# Reading a nanobody interface on an Lrp/AsnC family transcriptional regulator

The target is an Lrp/AsnC family transcriptional regulator from the TACK group: MVVKAYILVTLTPGSERKVCRKIAENEEVVEVSELYGEYDALLQVRVSNLRELDTFITDKIRSLPDVYLTSTMIVAKQYKGDR

The starting binder is a nanobody, and both chains are numbered sequentially from their first residue: QVQLVESGGGLVQAGDSLRLSCAASGRPSSDARMGWFRQALGKEREFVAVIFLRSGRTYYTDSVKGRFTISRDNAKNTVYLQMNSLKPEDTAVYYCARWGNLYDSNGNPVKKAVYWGQGTQVTVSS

Here is the predicted structure of the unmutated complex.
């Protein structure tokens, strides 16, 4: 079973490149996109279950001193992504 | 060009209150965020509070929730941090920041701008 999620994050101003590159090092992370707007980055993640998702967010994302807000959206169904 | 000037820091006793001010000069866009970060001696700068200037939404780091309140005035060029029930652990240099998108003439975002103030010292003695 695979759980897919999108995580919006806000970051310390000026830290975007450093933090996004560090986040991208994690195996759970499929993609990191730096954003314009109220959020600073969008993470696409893939994990095996909801407990692993919570552990990943806590240990790998919220643990970063420059990440101060996260908003998690779990994918219910995906269109066109697989073709 | 935007300049930020902090004021209101000082030496206080545990349990006291202080109010920090951050005045923005120039012509800041309404689409920005303003907030406070702090740096204690020997530590990294950490997030304290943010307000989104368009919506008025606020967020706080956990250690200050219920004690600190960020607000803005009607002129939208100044934000405040009301710090109540101060603890020695709140001792730090407090930095104001303002950041947001810059837009082209068609309304498209083209880059981010960030401005930092010079910092104001808050010292809380036990």
């Amino acid at each position: 079973m695979v759980v897919k999620a999108y995580i919006l994050v806000t970051l310390t101003p000026g830290s975007e490149r450093k933090v996004c590159r560090k986040i991208a090092e994690n195996e759970e992370v499929v993609e990191v996109s730096e954003l314009y707007g109220e959020y600073d980055a969008l993470l696409q993640v893939r994990v095996s279950n909801l407990r692993e998702l919570d552990t990943f967010i806590t240990d790998k994302i919220r643990s970063l001193p420059d990440v101060y807000l996260t908003s998690t959206m779990i994918v219910a169904k995906q269109y066109k992504g697989d073709r | 060009q935007v300049q930020l000037v902090e004021s209101g820091g000082g030496l206080v006793q545990a349990g006291d209150s202080l109010r920090l001010s951050c005045a923005a000069s120039g012509r800041p866009s309404s689409d920005a965020r303003m907030g406070w970060f702090r740096q204690a001696l020997g530590k990294e700068r950490e997030f304290v509070a943010v307000i989104f200037l368009r919506s008025g939404r606020t967020y706080y780091t956990d250690s200050v929730k219920g004690r600190f309140t960020i607000s803005r005035d009607n002129a939208k060029n100044t934000v405040y941090l009301q710090m109540n029930s101060l603890k020695p652990e709140d001792t730090a240099v407090y930095y104001c920041a303002r950041w947001g998108n810059l837009y082209d003439s068609n309304g498209n975002p083209v880059k981010k701008a960030v401005y930092w103030g010079q910092g104001t010292q808050v010292t809380v003695s036990s």

Every structure and every outcome here is computed, not measured, and any of the predicted effects on binding may be mistaken.

## The long third loop, CDR3

We begin near the end of CDR3 with a single swap, V114H. This candidate comes out ahead in the prediction, so it becomes the working design. In the starting binder, Val114 rests against the target's Pro13, in a loop. His114 keeps that contact and also reaches the neighboring Gly14. Valine is small and purely greasy, while histidine is larger, with a flat ring that can lie against a proline. The likely reason for the gain is simply that the bigger side chain covers more of this loop.

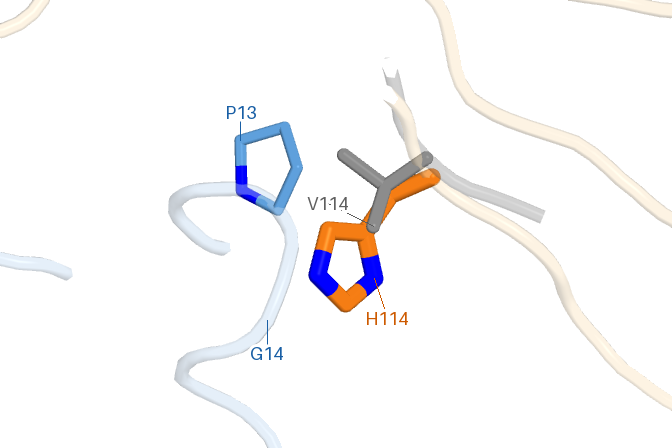
Close-up of V114H, with the old side chain in gray, the new one in orange and the target's Pro13 and Gly14 in blue. Throughout, dashed lines are the polar contacts of just the one model drawn; the text goes by what most predictions agree on, which may be fewer bonds.

Two positions back along the same loop, the next candidate makes the swap K112H. It comes out behind in the prediction, and the working design stays as it was. Lys112 does a lot here: it forms salt bridges with the target's Glu34 and Asp40, hydrogen-bonds through its side chain to the backbone of Leu35, and lies against Tyr36. His112 hydrogen-bonds to Glu34 and touches Glu16, but the links to Asp40 and Leu35 are gone. Nearby, the binder's Asn101 lets go of Tyr36 while Lys111 picks it up. This patch of the target is acidic, and histidine is mostly uncharged at neutral pH, so losing lysine's dependable positive charge probably hurts.

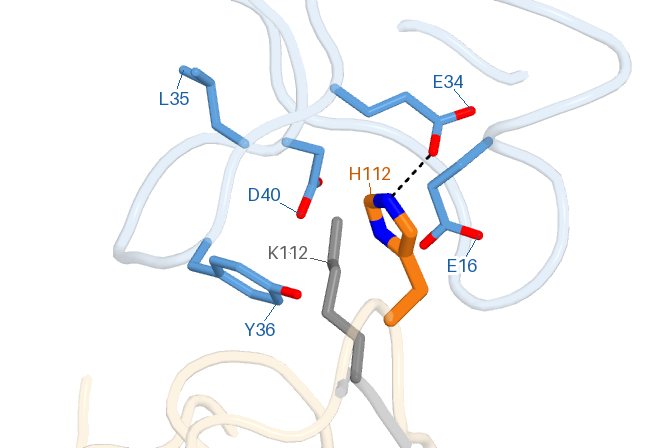
Close-up of K112H, with the target's Glu16, Glu34, Leu35, Tyr36 and Asp40.

Now a double swap, Y59F/K112S, which pairs a CDR2 position with the same lysine. This candidate comes out far behind in the prediction, and the working design is kept. Phe59 still sits against the target's Leu69, just as Tyr59 does. Ser112, by contrast, has no lasting contact with the target, so both salt bridges, the hydrogen bond to Leu35's backbone and the contact with Tyr36 all disappear. Serine is short and uncharged, and can't replace lysine's reach or its charge. That makes position 112 the natural suspect, although this candidate alone can't separate the two swaps.

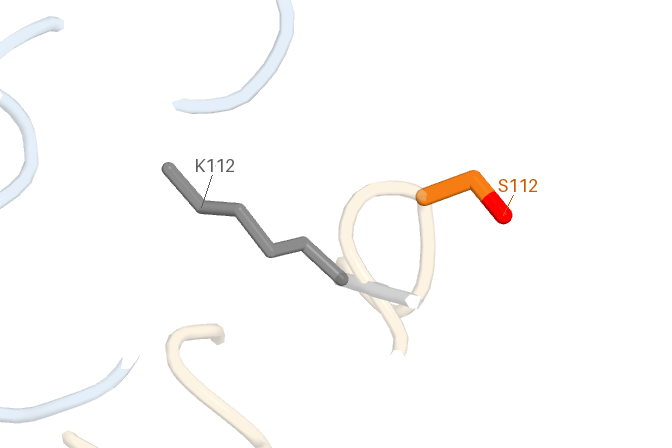
Close-up of K112S, with the old binder laid onto the new pose and no target residue close enough to be drawn.

Next door is the swap K111R. It comes out level with the working design in the prediction, so nothing is carried forward. Lys111 only grazes the target's Tyr36, and Arg111 does the same. Both side chains are long and positively charged, so the exchange is a conservative one at a position that has little to do with the target in the first place. A level result is about what those contacts would lead us to expect.

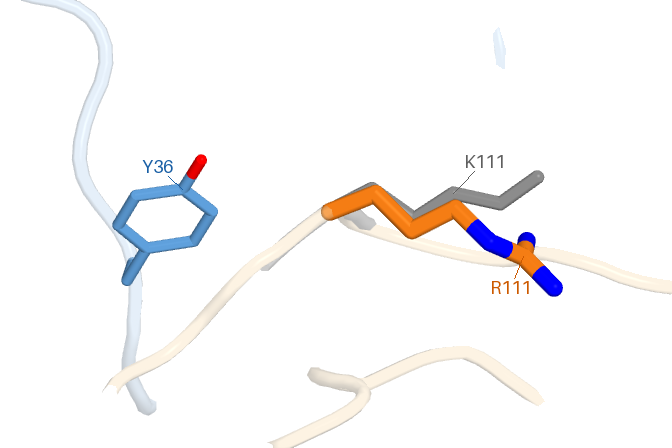
Close-up of K111R, with the target's Tyr36.

Further back in the loop comes P109Y. This candidate comes out far behind in the prediction, and the working design stands. Pro109 sits against the target's Tyr36, in the loop that runs from Leu35 to Glu38. Tyr109 ends up with no steady hold on the target at all. On paper, an aromatic residue facing a tyrosine sounds attractive, but tyrosine is much bulkier than proline. One plausible reading is that the space beside Tyr36 suits the small, compact ring and can't take the larger one.

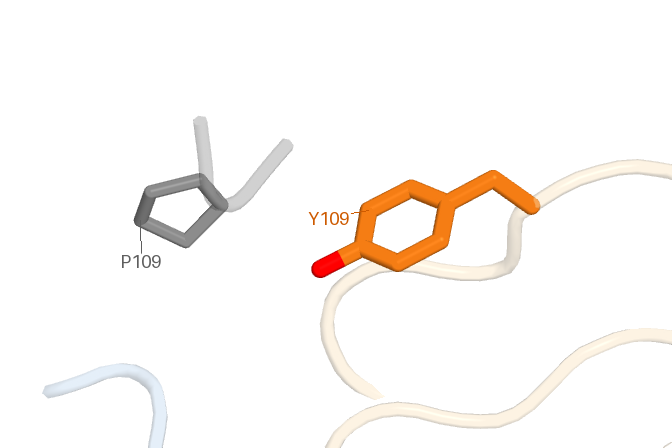
Close-up of P109Y, with the old binder laid onto the new pose and no target residue close enough to be drawn.

The next candidate makes two swaps in CDR3 together, N101D/A113E. It comes out ahead in the prediction and becomes the new working design, now carrying V114H, N101D and A113E. The contacts say little about why. Asn101 lies against the target's Tyr36 and hydrogen-bonds to the backbone of Gly37, and Asp101 does exactly the same. Neither Ala113 nor Glu113 has a lasting contact with the target. Lys112 even gives up its salt bridge with Glu34, though not the one with Asp40. So the gain is unexplained, and it can't be assigned to either swap.

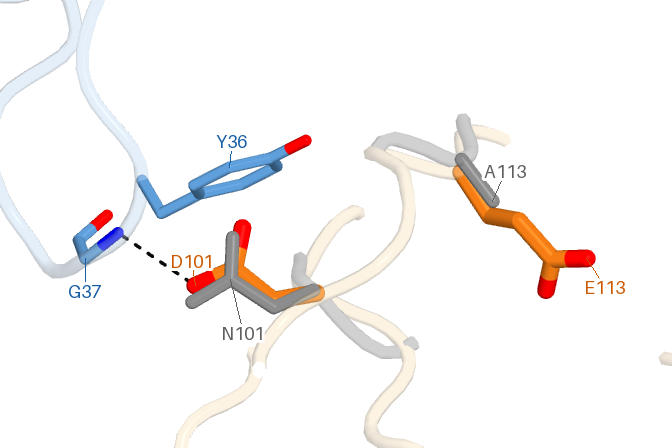
Close-up of N101D/A113E, with the target's Tyr36 and Gly37.

## CDR1 and CDR2, over the Glu38 side

We move to the other loops with R33G/F52I, one swap in CDR1 and one in CDR2. This candidate comes out behind in the prediction, and the working design is unchanged. Arg33 forms a salt bridge with the target's Asp40, and its side chain hydrogen-bonds to the backbone of Gly37 and Glu38. Gly33 has no side chain to do any of this, and its contacts vanish. Ile52 still sits against Glu38, as Phe52 does, and the binder's Val50 gains a contact with Tyr68. The lost charge pairing at 33 is the likeliest cause, but with two swaps made at once, the flat ring missing from 52 could contribute too.

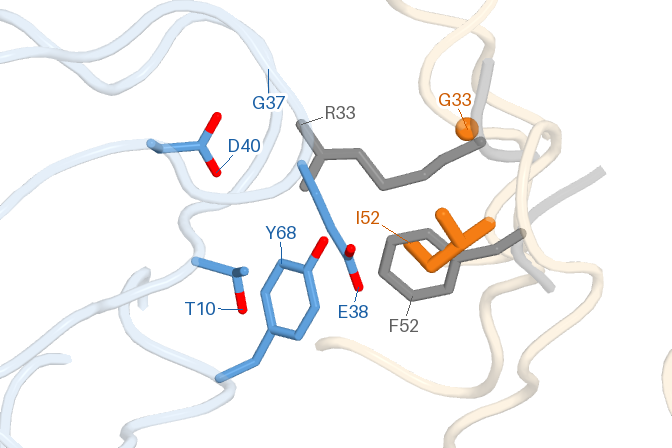
Close-up of R33G/F52I, with the target's Thr10, Gly37, Glu38, Asp40 and Tyr68.

Position 52 now gets a candidate of its own, F52Y. It comes out ahead in the prediction, and the working design takes it on beside the three earlier swaps. Phe52 lies against the target's Glu38 and can offer nothing more than that contact. Tyr52 keeps the same placement and adds a side-chain hydrogen bond to Glu38's backbone. The two residues differ by a single hydroxyl group, so the new bond is a reasonable explanation for the gain: the aromatic ring stays, and its edge is now polar where the target has a polar partner.

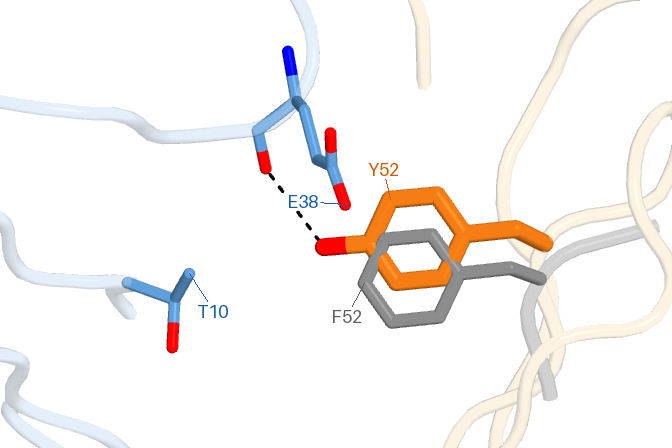
Close-up of F52Y, with the target's Thr10 and Glu38.

## CDR3 again, from its base to its tip

Back in the third loop, the candidate D101N/H114V returns two positions to their starting residues while leaving Glu113 in place. It comes out behind in the prediction, and the working design holds. Asn101 keeps its contact with the target's Tyr36 but loses the hydrogen bond to Gly37's backbone. Val114 still meets Pro13 but no longer reaches Gly14. The second change mirrors what V114H gains when tried alone, so the smaller side chain at 114 probably accounts for part of the drop. How much belongs to 101 can't be told from this pair.

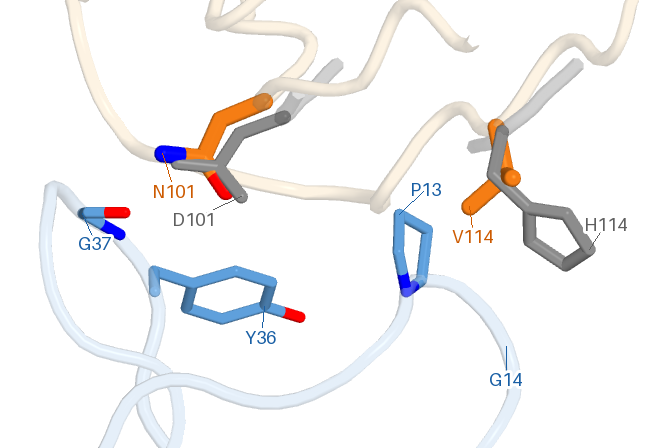
Close-up of D101N/H114V, with the target's Pro13, Gly14, Tyr36 and Gly37.

At the base of the loop, the next swap is A97R. This candidate comes out far behind in the prediction, and the working design stays. Ala97 only just meets the target's Pro13, and Arg97 makes equally slight contact with Thr12 and Pro13. The real change is next to it: the binder's Trp116, a framework residue that lies against both Thr12 and Pro13, loses them both. Arginine is long and charged where alanine is tiny, so it probably crowds this spot and costs the tryptophan its place.

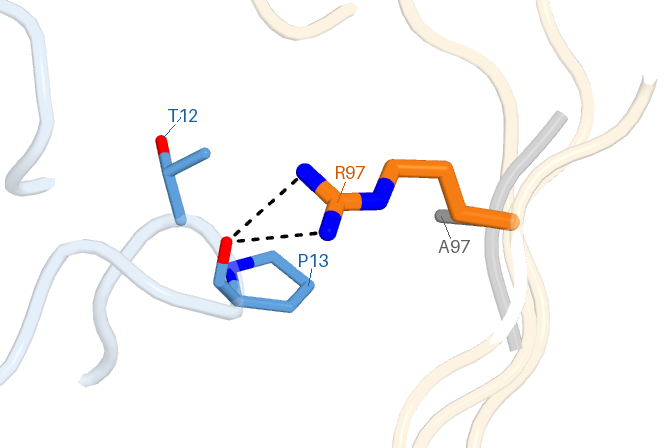
Close-up of A97R, with the target's Thr12 and Pro13.

In CDR2, the swap Y59F is now made by itself. It comes out level with the working design in the prediction, and Tyr59 is kept. Both side chains lie against the target's Leu69, a greasy strand residue that asks only for a nonpolar surface, and tyrosine's hydroxyl makes no recorded contact that phenylalanine would miss. This also helps with the earlier pairing of Y59F and K112S. Although the working design has changed since then, the large drop there now looks mostly like the work of serine at 112.

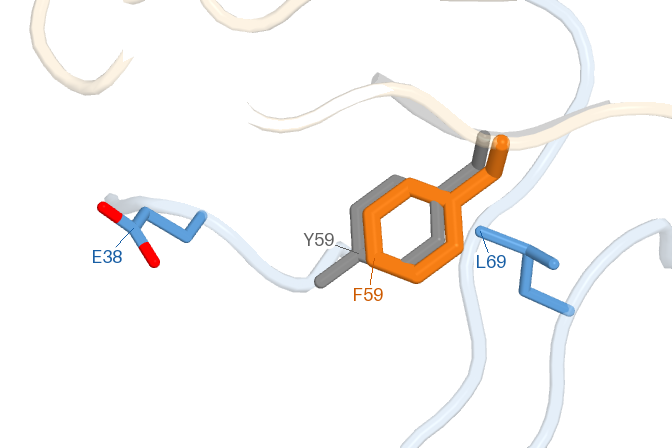
Close-up of Y59F, with the target's Glu38 and Leu69.

Next comes a pair of aromatic exchanges, Y52W/W99Y, across CDR2 and CDR3. This candidate comes out behind in the prediction, and the working design is retained. Trp52 keeps both the contact with the target's Glu38 and the hydrogen bond to its backbone. Tyr99 keeps Trp99's contact with Pro13 and even gains a hydrogen bond to Tyr68. Meanwhile the binder's Arg57 trades its salt bridge with Glu38 for a hydrogen bond to Tyr39. Losing that charge pairing may explain the drop, but neither swap can be singled out.

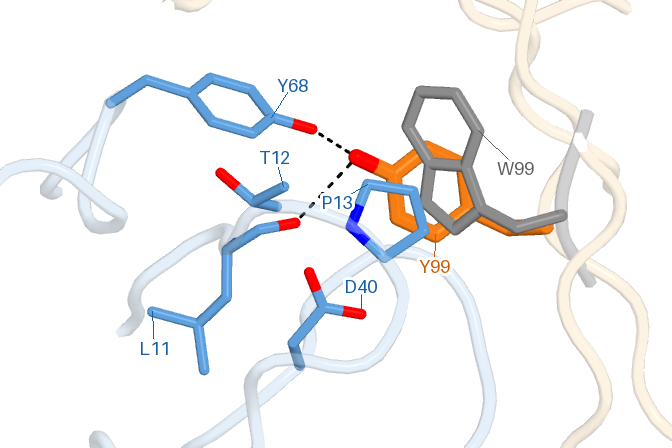
Close-up of W99Y, with the target's Leu11, Thr12, Pro13, Asp40 and Tyr68.

K111R returns, this time on the improved working design. Again it comes out level in the prediction, and lysine stays. The picture matches the earlier one: either side chain only brushes the target's Tyr36. With the positive charge preserved and so little contact at stake, the position seems indifferent to which of the two it holds, in both settings.

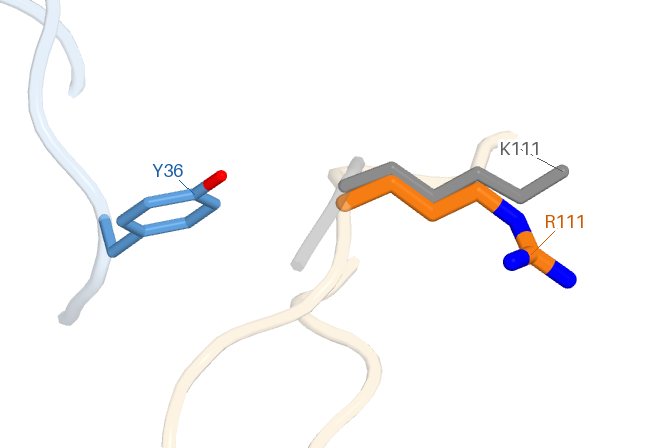
Close-up of K111R on the later working design, with the target's Tyr36.

Position 99 is now tested alone, with W99M. This candidate comes out behind in the prediction, and the working design keeps its tryptophan. Met99 still touches the target's Pro13, but the surroundings rearrange. Arg33 loses its hydrogen bond to Gly37's backbone and finds Tyr68 instead, Tyr52 loses its bond to Glu38's backbone, and Glu44 leaves Pro65. The binder's Leu102 gains contacts with Gly37 and Glu38, evidently without making up the difference. Methionine is slimmer than tryptophan, so it probably fills the space less well and lets its neighbors shift.

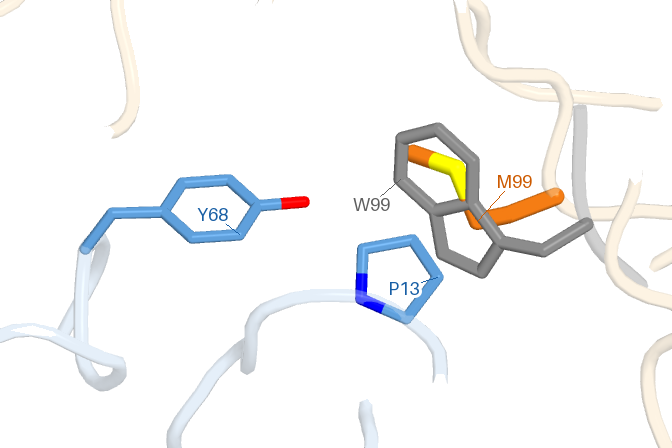
Close-up of W99M, with the target's Pro13 and Tyr68.

Now to the middle of the loop and the swap V110S. It comes out far behind in the prediction, and the working design is untouched. Val110 itself has only a marginal contact with the target's Tyr36, and Ser110 has the same. The losses are elsewhere: Asp101 drops both Tyr36 and the backbone of Gly37, and Arg33 drops its hydrogen bond to Glu38's backbone. Trp99 gains contacts with Leu11 and Tyr68, and Leu102 gains Tyr36. Serine is smaller than valine, so the loop may lose some of the bulk that helps it hold its shape.

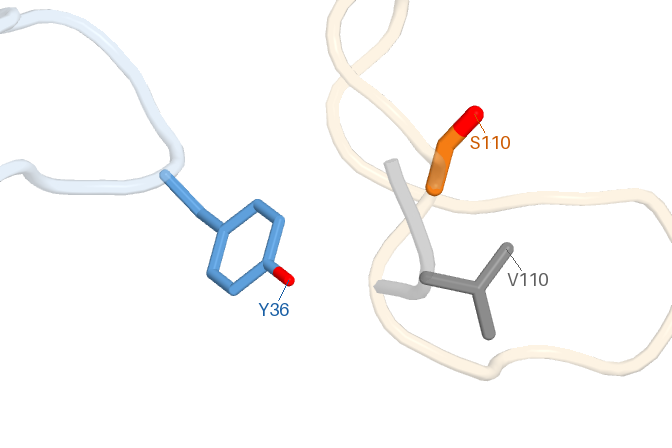
Close-up of V110S, with the target's Tyr36.

V110A tests the same position with a nonpolar residue. This candidate also comes out far behind in the prediction, and the working design stands. Ala110 grazes Tyr36 just as valine does, yet Asp101 again loses Tyr36, Phe37 loses Tyr68 and Glu44 loses Pro65. Trp99 once more picks up Leu11 and Tyr68. Alanine isn't polar, so polarity can't be the common thread. What serine and alanine share is being smaller than valine, which fits the idea that bulk matters here.

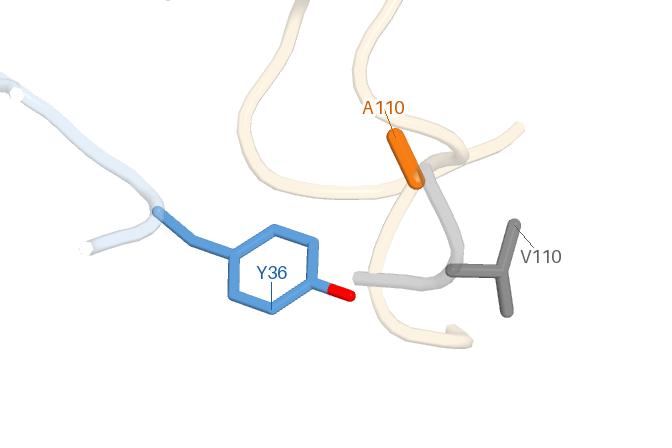
Close-up of V110A, with the target's Tyr36.

## The whole interface

The best design overall is the one carrying F52Y, N101D, A113E and V114H, and it comes out far ahead of the starting binder in the prediction: QVQLVESGGGLVQAGDSLRLSCAASGRPSSDARMGWFRQALGKEREFVAVIYLRSGRTYYTDSVKGRFTISRDNAKNTVYLQMNSLKPEDTAVYYCARWGDLYDSNGNPVKKEHYWGQGTQVTVSS

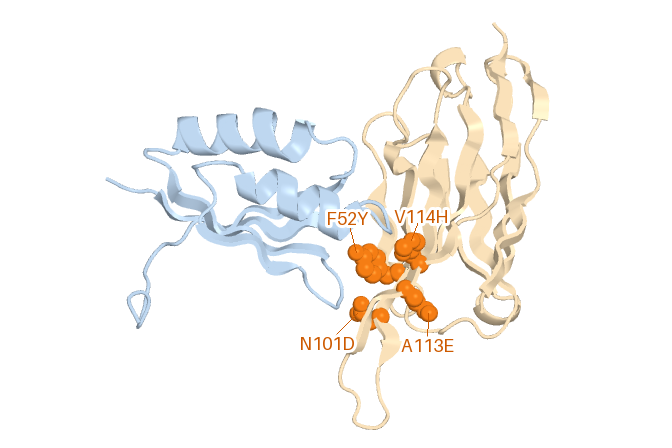
The whole final complex, with the target in pale blue, the binder in pale orange and the side chains that differ from the start as orange spheres.

So, what does this target want from a binder? The predictions favor positive charge facing its acidic residues. Lys112 is the clearest case, since both histidine and serine there come out behind, though serine was tried only alongside Y59F. Arg33 looks valuable for the same reason, with the caution that its loss was tested only together with F52I.

Against the loop at Thr12 to Gly14, the predictions favor broad side chains: tryptophan at 99, histidine rather than valine at 114, and an undisturbed Trp116. Keep position 97 small, because a long charged residue there appears to push that tryptophan away.

Around Tyr36 to Glu38, they favor a compact proline at 109, valine's bulk at 110, and at 52 an aromatic ring that can also hydrogen-bond, with tyrosine ahead of phenylalanine. Position 59 needs a ring against Leu69, and tyrosine or phenylalanine will do. Position 111 accepts lysine or arginine equally.

Aspartate at 101 and glutamate at 113 arrive together in a better candidate, but their separate worth remains open. The wider lesson is to look past the swapped residue: at 97 and 110, the side chain itself hardly meets the target, yet the predicted cost of changing it is large.